Designing a nanobody against lumazine-binding protein from Rhodobacterales

Target, lumazine-binding protein: MMKSVDQYSEIVATVRDYVEGMCNADAEKLRRVMHPKACSIGHFEGGLEWDDTEAFIAVVADMVENPDPDPWFRIKSIHMVGDMASVQIENYWLGMLFDDMLTLLKHNGAWMIVSKVFYQHPS

Starting nanobody, numbered sequentially rather than by an antibody scheme: QVQLQESGGGLVQAGGSLRLSCAVSGINIGGMILYWYRQAPGKQRELVAIIISGGQAFYADSAKGRFTISRDNTKNTVYLQMDNLKPEDTAVYYCNAAGTSSSYWGQGTQVTVSS

Every structure and every verdict on binding here comes from prediction, not from measurement.

1. Problem: How does the starting binder respond to Gly30Ala in CDR1 with Ser53Ala and Phe58Tyr in CDR2? Solution: Predicted binding is weaker, so the starting design remains the current lead. Ala30 makes no lasting contact, while Ala53 and Tyr58 add hydrogen bonds to the target backbone at Ile75 and Ile78. Binder Thr100 loses its packing against target Phe73, but the contacts do not clearly explain the decline.

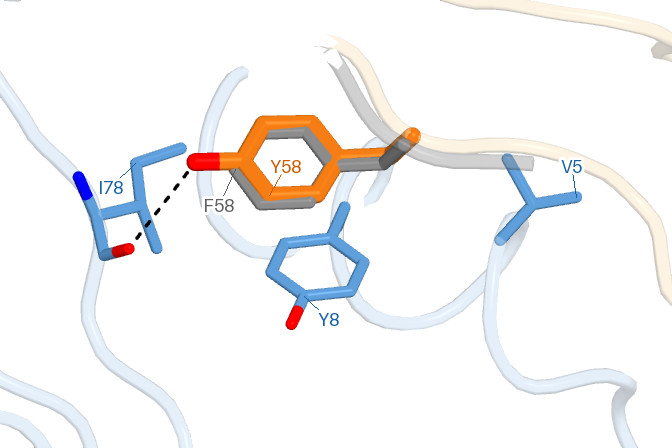
Phe58Tyr is shown with the old side chain in gray, the new one in orange, and target Val5, Tyr8 and Ile78 in blue. These views use one predicted model apiece and draw its polar contacts as dashes; the text counts only contacts that most of the models share.

2. Problem: What follows from Gly31Arg in CDR1 and Ile50Val in CDR2? Solution: The pair is predicted to be harmful and is dropped. Arg31 gains a salt bridge to target Asp70, a hydrogen bond to the Pro71 backbone and packing against Trp72. However, Ile50 rests against target Val5, Tyr8 and Ser9, whereas the shorter valine only grazes Val5. Lost helix packing may outweigh the new contacts.

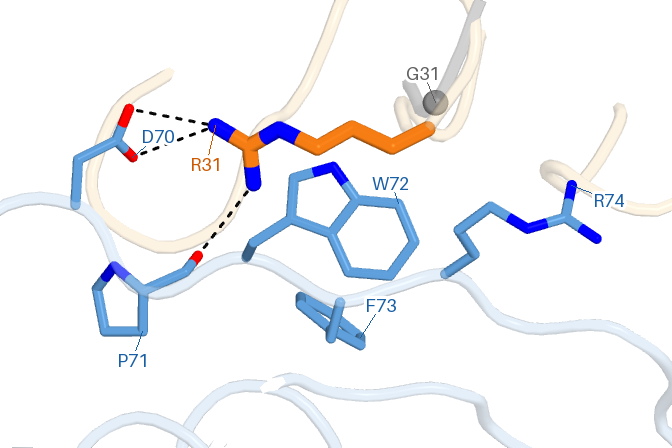
Gly31Arg is shown with target Asp70, Pro71 and Trp72.

3. Problem: How do Ile52Trp and Phe58Asn, both in CDR2, fare? Solution: They are predicted to be severely damaging and are discarded. In the current lead, Ile52 lies against target Ile75, Ser77 and Ile78, and Phe58 against target Tyr8 and Ile78. The variant cannot be placed reliably on the target. Crowding by tryptophan and loss of the phenyl ring are both plausible causes.

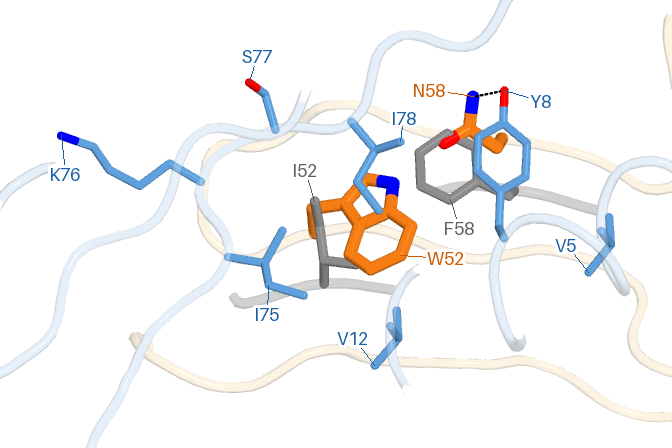
Ile52Trp and Phe58Asn are shown with target Tyr8, Ile75, Ser77 and Ile78.

4. Problem: What is the effect of Ser53Ala in CDR2 with Ala98Glu in CDR3? Solution: Predicted binding is stronger, and this variant becomes the current lead. Ala98 hardly reaches target Arg16, but the longer, negatively charged glutamate forms a salt bridge with it. Position 53 still lies against target Arg74, and binder Gln56 gains contact with target Ser77. Reaching Arg16 plausibly helps, though neither replacement is tested alone.

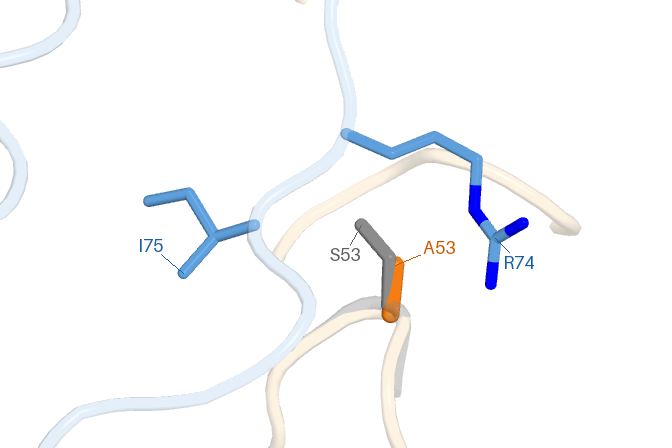
Ser53Ala is shown with target Arg74 and Ile75.

5. Problem: What happens with Gly31Asn in CDR1 and Gly99Ala in CDR3? Solution: The pair is predicted to be advantageous and is carried forward. Where glycine only brushes the target, Asn31 settles against its Trp72 and Arg74 and hydrogen-bonds to its Phe73 backbone. Position 99 gives up a backbone hydrogen bond to target Arg16, while binder Ser101 gains a hydrogen bond to target Glu20. Fuller coverage of the target strand may account for the gain.

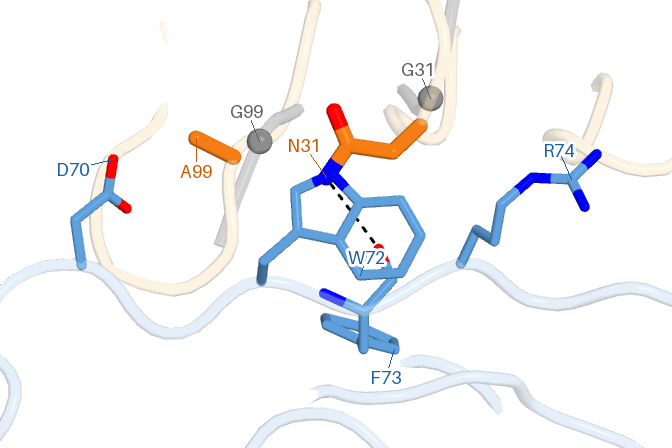
Gly31Asn and Gly99Ala are shown with target Asp70, Trp72, Phe73 and Arg74.

6. Problem: How does CDR1 take Gly30Tyr, Met32Arg and Ile33Thr together? Solution: The set is predicted to strengthen binding and joins the current lead. Unlike glycine, Tyr30 lays a ring against target Trp72 and Arg74, and its backbone hydrogen-bonds to Arg74. Arg32 forms a salt bridge to target Asp70 where methionine has no steady partner. These gains seem to outweigh several costs. Arg32 lies near the similarly charged target Arg16, Thr33 keeps target Val12 but loses Ile75, and binder Asn31 and Thr100 lose hydrogen bonds to the target backbone.

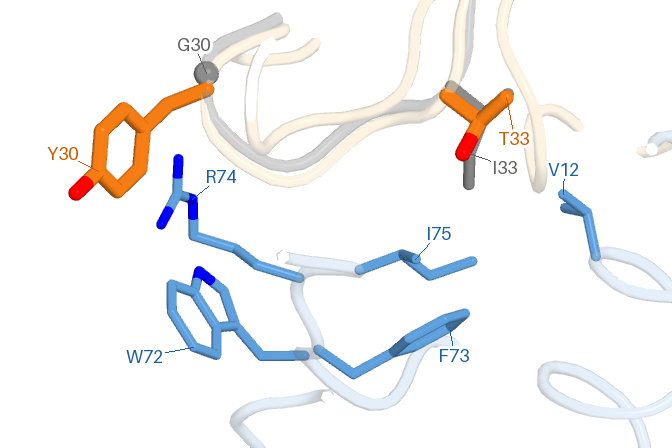
Ile33Thr and Gly30Tyr are shown with target Val12, Trp72, Arg74 and Ile75.

7. Problem: What comes of Tyr30Phe in CDR1 with Ile50Leu and Tyr59Asp in CDR2? Solution: They are predicted to be tolerated, without gain, so the current lead stays. Phe30 keeps tyrosine's contacts, suggesting that the hydroxyl is dispensable. Leu50 covers the same helix residues as isoleucine, and position 59 still only skims target Val5. Binder Phe58 loses contact with target Ile78 at no evident cost.

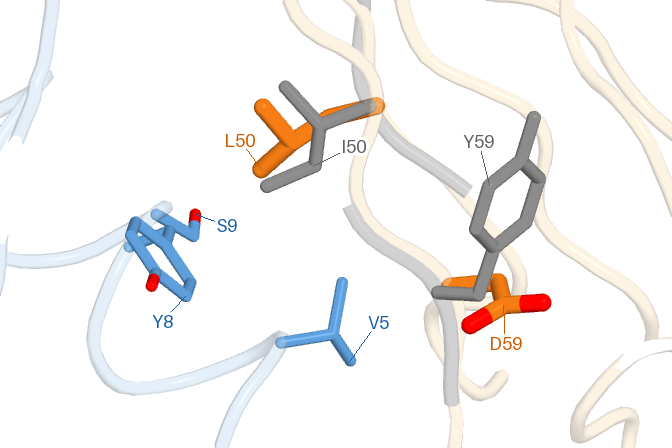
Ile50Leu and Tyr59Asp are shown with target Val5, Tyr8 and Ser9.

8. Problem: How does Tyr30Trp in CDR1 combine with Ile52Phe and Phe58Lys in CDR2? Solution: The variant is disfavored by the calculation and set aside. Trp30 retains its packing but lacks the backbone hydrogen bond to target Arg74. Phe52 gains target Tyr8 and Val12 while leaving Ser77, and Lys58 keeps target Tyr8 but not Ile78. A charge may suit this largely nonpolar patch poorly, although the three effects cannot be separated here.

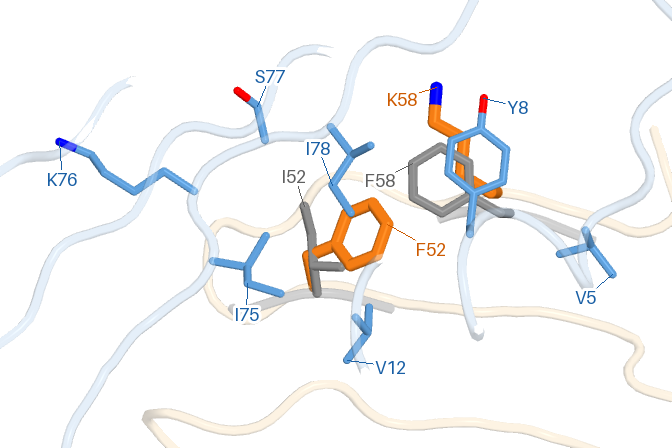
Ile52Phe and Phe58Lys are shown with target Tyr8, Val12, Ile75 and Ile78.

9. Problem: What do Ile52Asp in CDR2 and Ala99Glu in CDR3 do? Solution: Predicted binding is much weaker, and neither is kept. Asp52 hydrogen-bonds to the backbone of target Ile78 but loses isoleucine's packing, and Glu99 finds no stable partner. The binder shifts, bringing its Phe58 and Tyr59 against the target's N-terminal residues and pulling its Tyr30 off target Trp72 and Arg74. A carboxylate among nonpolar side chains is a likely cause.

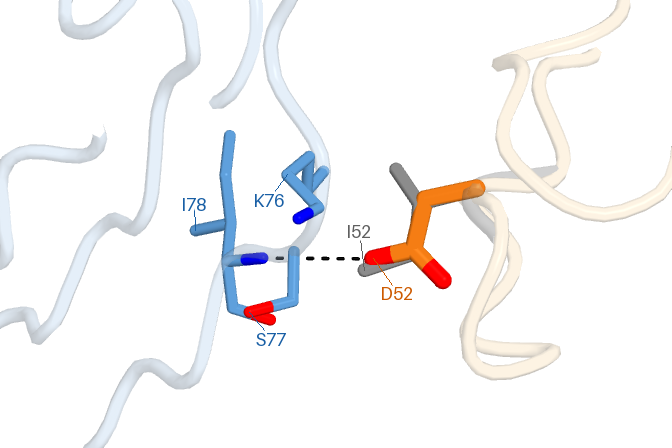
Ile52Asp is shown with target Lys76, Ser77 and Ile78, with the old binder laid onto the new pose.

10. Problem: What results from Thr33Arg in CDR1 and Gly54Lys in CDR2? Solution: The pair is predicted to be very harmful and is rejected. In the current lead, Thr33 touches target Val12, and Gly54 makes a backbone-to-backbone hydrogen bond with target Ile75. No dependable arrangement emerges for the variant, perhaps because these close contacts leave no room for long, charged side chains.

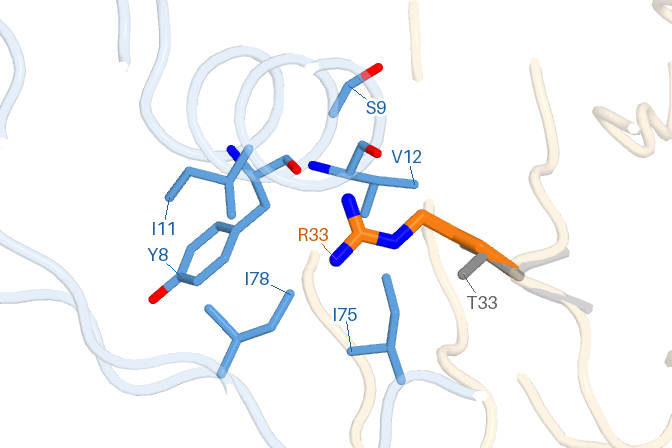
Thr33Arg is shown with target Tyr8, Val12 and Ile75, with the variant laid onto the earlier design's pose.

11. Problem: How do Ile52Leu in CDR2 and Ala99Gly in CDR3 compare with the current lead? Solution: They are predicted to be harmless but no better, and are not adopted. Leu52 preserves packing against target Ile75, Ser77 and Ile78, as might be expected from its similar size and chemistry. Gly99 recovers the backbone hydrogen bond to target Arg16, while binder Gln56 slips off target Ser77.

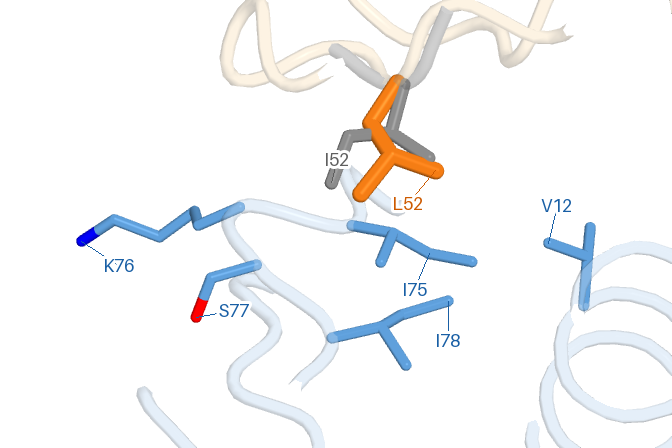
Ile52Leu is shown with target Ile75, Ser77 and Ile78.

12. Problem: What is the outcome of Asn31Tyr in CDR1 with Phe58Ile in CDR2? Solution: The pair is predicted to weaken binding and is left behind. Tyr31 meets target Trp72 and Arg74 as asparagine does, but binder Tyr30 loses Trp72. Ile58 keeps target Tyr8 and trades Ile78 for Val5, and binder Gln56 leaves target Ser77. This rearranged packing may cost more than a new salt bridge between binder Glu46 and target Lys3 returns.

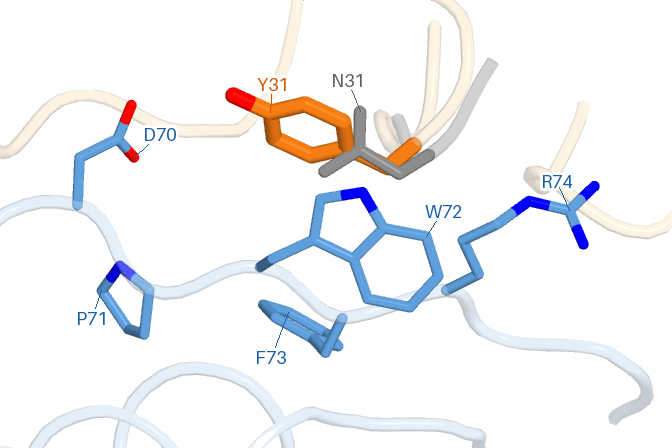
Asn31Tyr is shown with target Trp72, Phe73 and Arg74.

13. Problem: What happens when Ile52Leu in CDR2 accompanies Glu98Leu and Ala99Gly in CDR3? Solution: Predicted binding is about unchanged, and the current lead stands. Leu52 again keeps isoleucine's contacts, and Gly99 only brushes target Arg16. Leu98 loses the salt bridge but still lies against that arginine. Only this replacement separates the design from variant 11, so packing appears to be enough at position 98 in this setting.

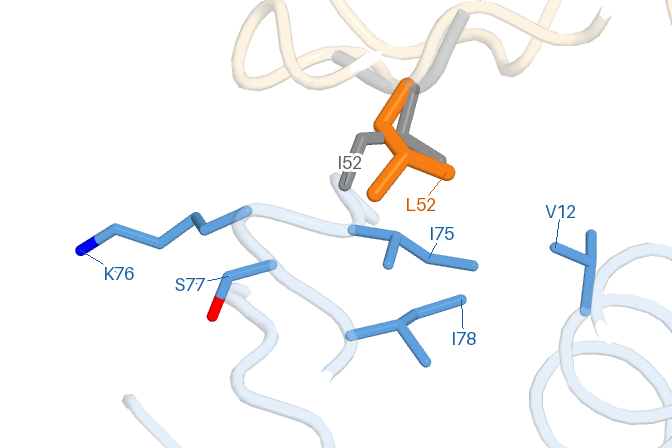
Ile52Leu is shown with target Val12, Ile75, Ser77 and Ile78.

14. Problem: How does CDR2 respond to Ala53Trp and Phe58Leu? Solution: The variant is strongly disfavored by the calculation and is dropped. Trp53 spreads across target Arg74, Ile75 and Lys76 but loses alanine's backbone hydrogen bonds to Arg74 and Ile75. Leu58 retains only target Tyr8, and binder Tyr30 loses its packing. Although new hydrogen bonds form elsewhere, bulk at position 53 may disturb the fit along the strand.

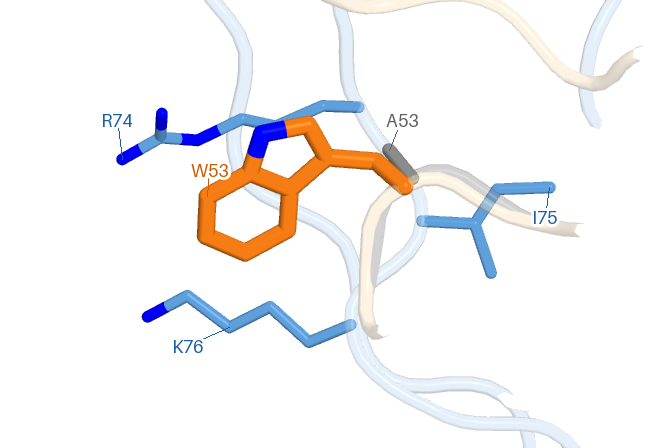
Ala53Trp is shown with target Arg74, Ile75 and Lys76.

15. Problem: What follows from Tyr59Arg in CDR2 and Ala99Ser in CDR3? Solution: The pair is predicted to be neutral, leaving the current lead in place. Position 59 grazes target Val5 before and after, and Ser99 makes only glancing contact with target Arg16 and Asp70. Both sit at the rim of the interface, which probably explains the indifference.

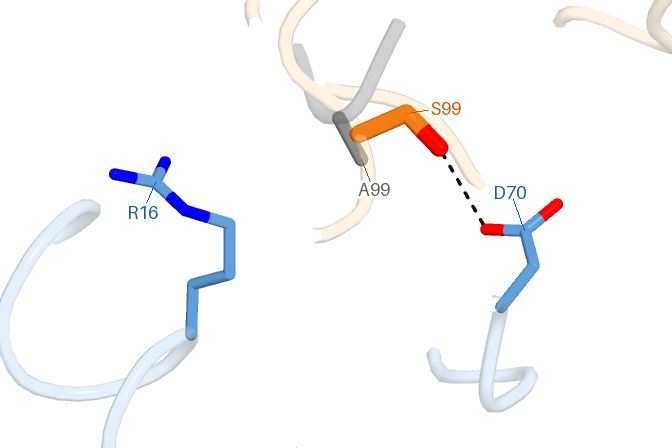
Ala99Ser is shown with target Arg16 and Asp70.

16. Problem: How do Tyr30Trp in CDR1 and Ala99Gly in CDR3 fare? Solution: They are predicted to be tolerated, with no advantage, and are not retained. Trp30 keeps the packing against target Trp72 and Arg74 without the backbone hydrogen bond. Gly99 remains marginal, and binder Asn31 regains its bond to the target Phe73 backbone. This suggests that the decline in variant 8 owes more to position 52 or 58.

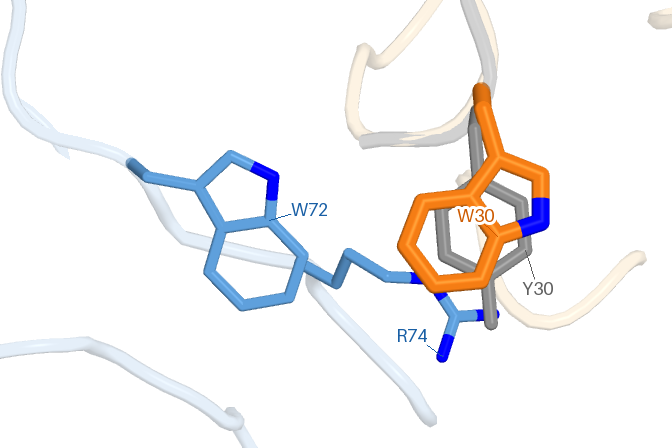
Tyr30Trp is shown with target Trp72 and Arg74.

17. Problem: What is the effect of Ile50Arg and Gly54Trp in CDR2? Solution: Predicted binding is far weaker, so both are discarded. With no trustworthy model of the complex, only the old contacts offer clues. Arginine would bring charge to isoleucine's place against target Val5, Tyr8 and Ser9, and tryptophan could obstruct the backbone pairing with target Ile75.

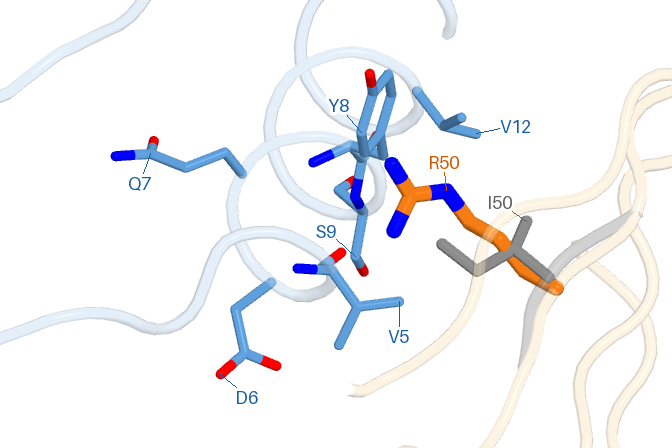
Ile50Arg is shown with target Val5, Tyr8 and Ser9, with the variant laid onto the earlier design's pose.

18. Problem: What comes of the neighboring CDR2 replacements Ala53Leu and Gly54Ala? Solution: They are predicted to be highly damaging and are not kept. Leu53 still touches target Arg74, but both positions lose their backbone hydrogen bonds, and Ala54 has no lasting contact. Binder Asn31 and Gln56 also lose some packing. As in variant 14, larger side chains here seem to prevent the two backbones from pairing.

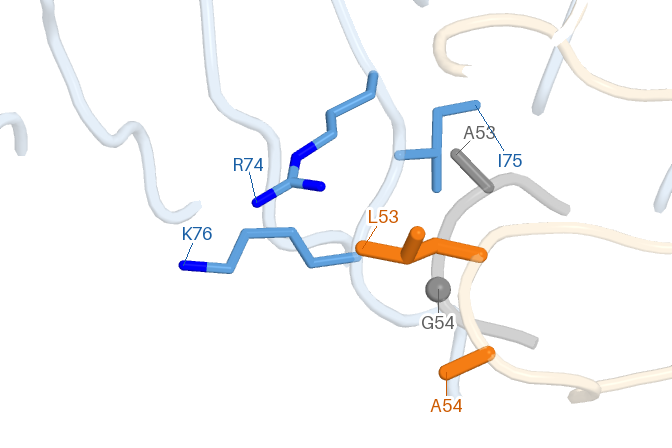
Ala53Leu and Gly54Ala are shown with target Arg74, Ile75 and Lys76.

19. Problem: How does Ile50Arg in CDR2 combine with Glu98Ser in CDR3? Solution: The pair is predicted to weaken binding greatly and is rejected. Again the binder cannot be positioned with confidence. Serine may be too short to take over glutamate's contact with target Arg16. The replacement shared with variant 17, however, points to arginine fitting poorly against the target helix.

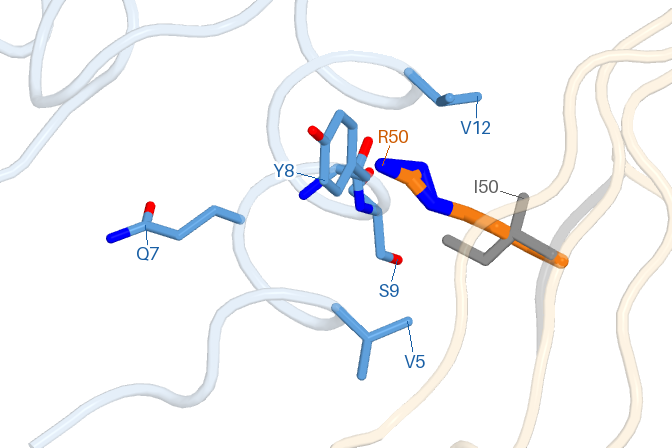
Ile50Arg is shown with target Val5, Tyr8, Ser9 and Val12, with the variant laid onto the earlier design's pose.

The best design overall is variant 6, which carries Gly30Tyr, Gly31Asn, Met32Arg, Ile33Thr, Ser53Ala, Ala98Glu and Gly99Ala. Its predicted binding is far stronger than that of the starting design, and its interface is modelled with confidence.

Final nanobody: QVQLQESGGGLVQAGGSLRLSCAVSGINIYNRTLYWYRQAPGKQRELVAIIIAGGQAFYADSAKGRFTISRDNTKNTVYLQMDNLKPEDTAVYYCNAEATSSSYWGQGTQVTVSS

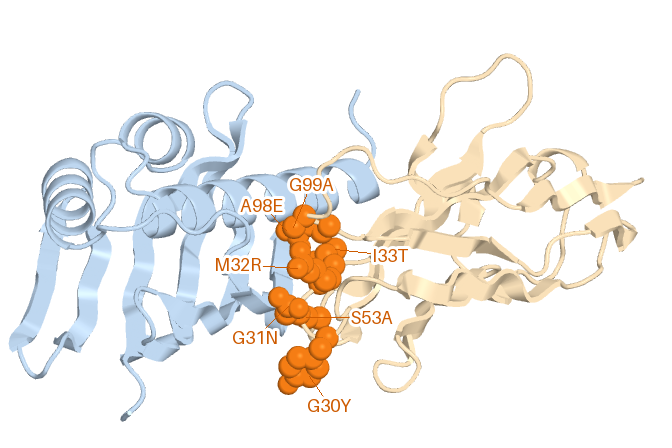
The whole final complex is shown with the target in pale blue, the binder in pale orange, and side chains that differ from the start as orange spheres.

The predictions favor a binder whose CDR2 pairs with the target backbone at Ile75 and covers the nonpolar surface between that strand and the helix bearing Val5 and Tyr8. This calls for small residues at binder positions 53 and 54, here alanine and glycine, with isoleucine or leucine at 50 and 52 and phenylalanine at 58. Binder Thr33 and Leu47 add contacts with the helix, and binder Gln56 bonds to the target Ile78 backbone.

Around this core, the predictions favor an aromatic ring at binder position 30 and asparagine at 31 against target Trp72 and Arg74, with arginine at 32 near target Asp70. At binder position 98, either glutamate or leucine can lie against target Arg16. Binder positions 59 and 99 appear more permissive.

The calculation disfavors variants with charge at binder positions 33, 50 or 52, aromatic bulk at 52, larger side chains at 53 or 54, or any of the tested replacements for Phe58. Because the replacements come in groups, these preferences are inferences, but together they suggest preserving backbone pairing and nonpolar packing before adding polar contacts.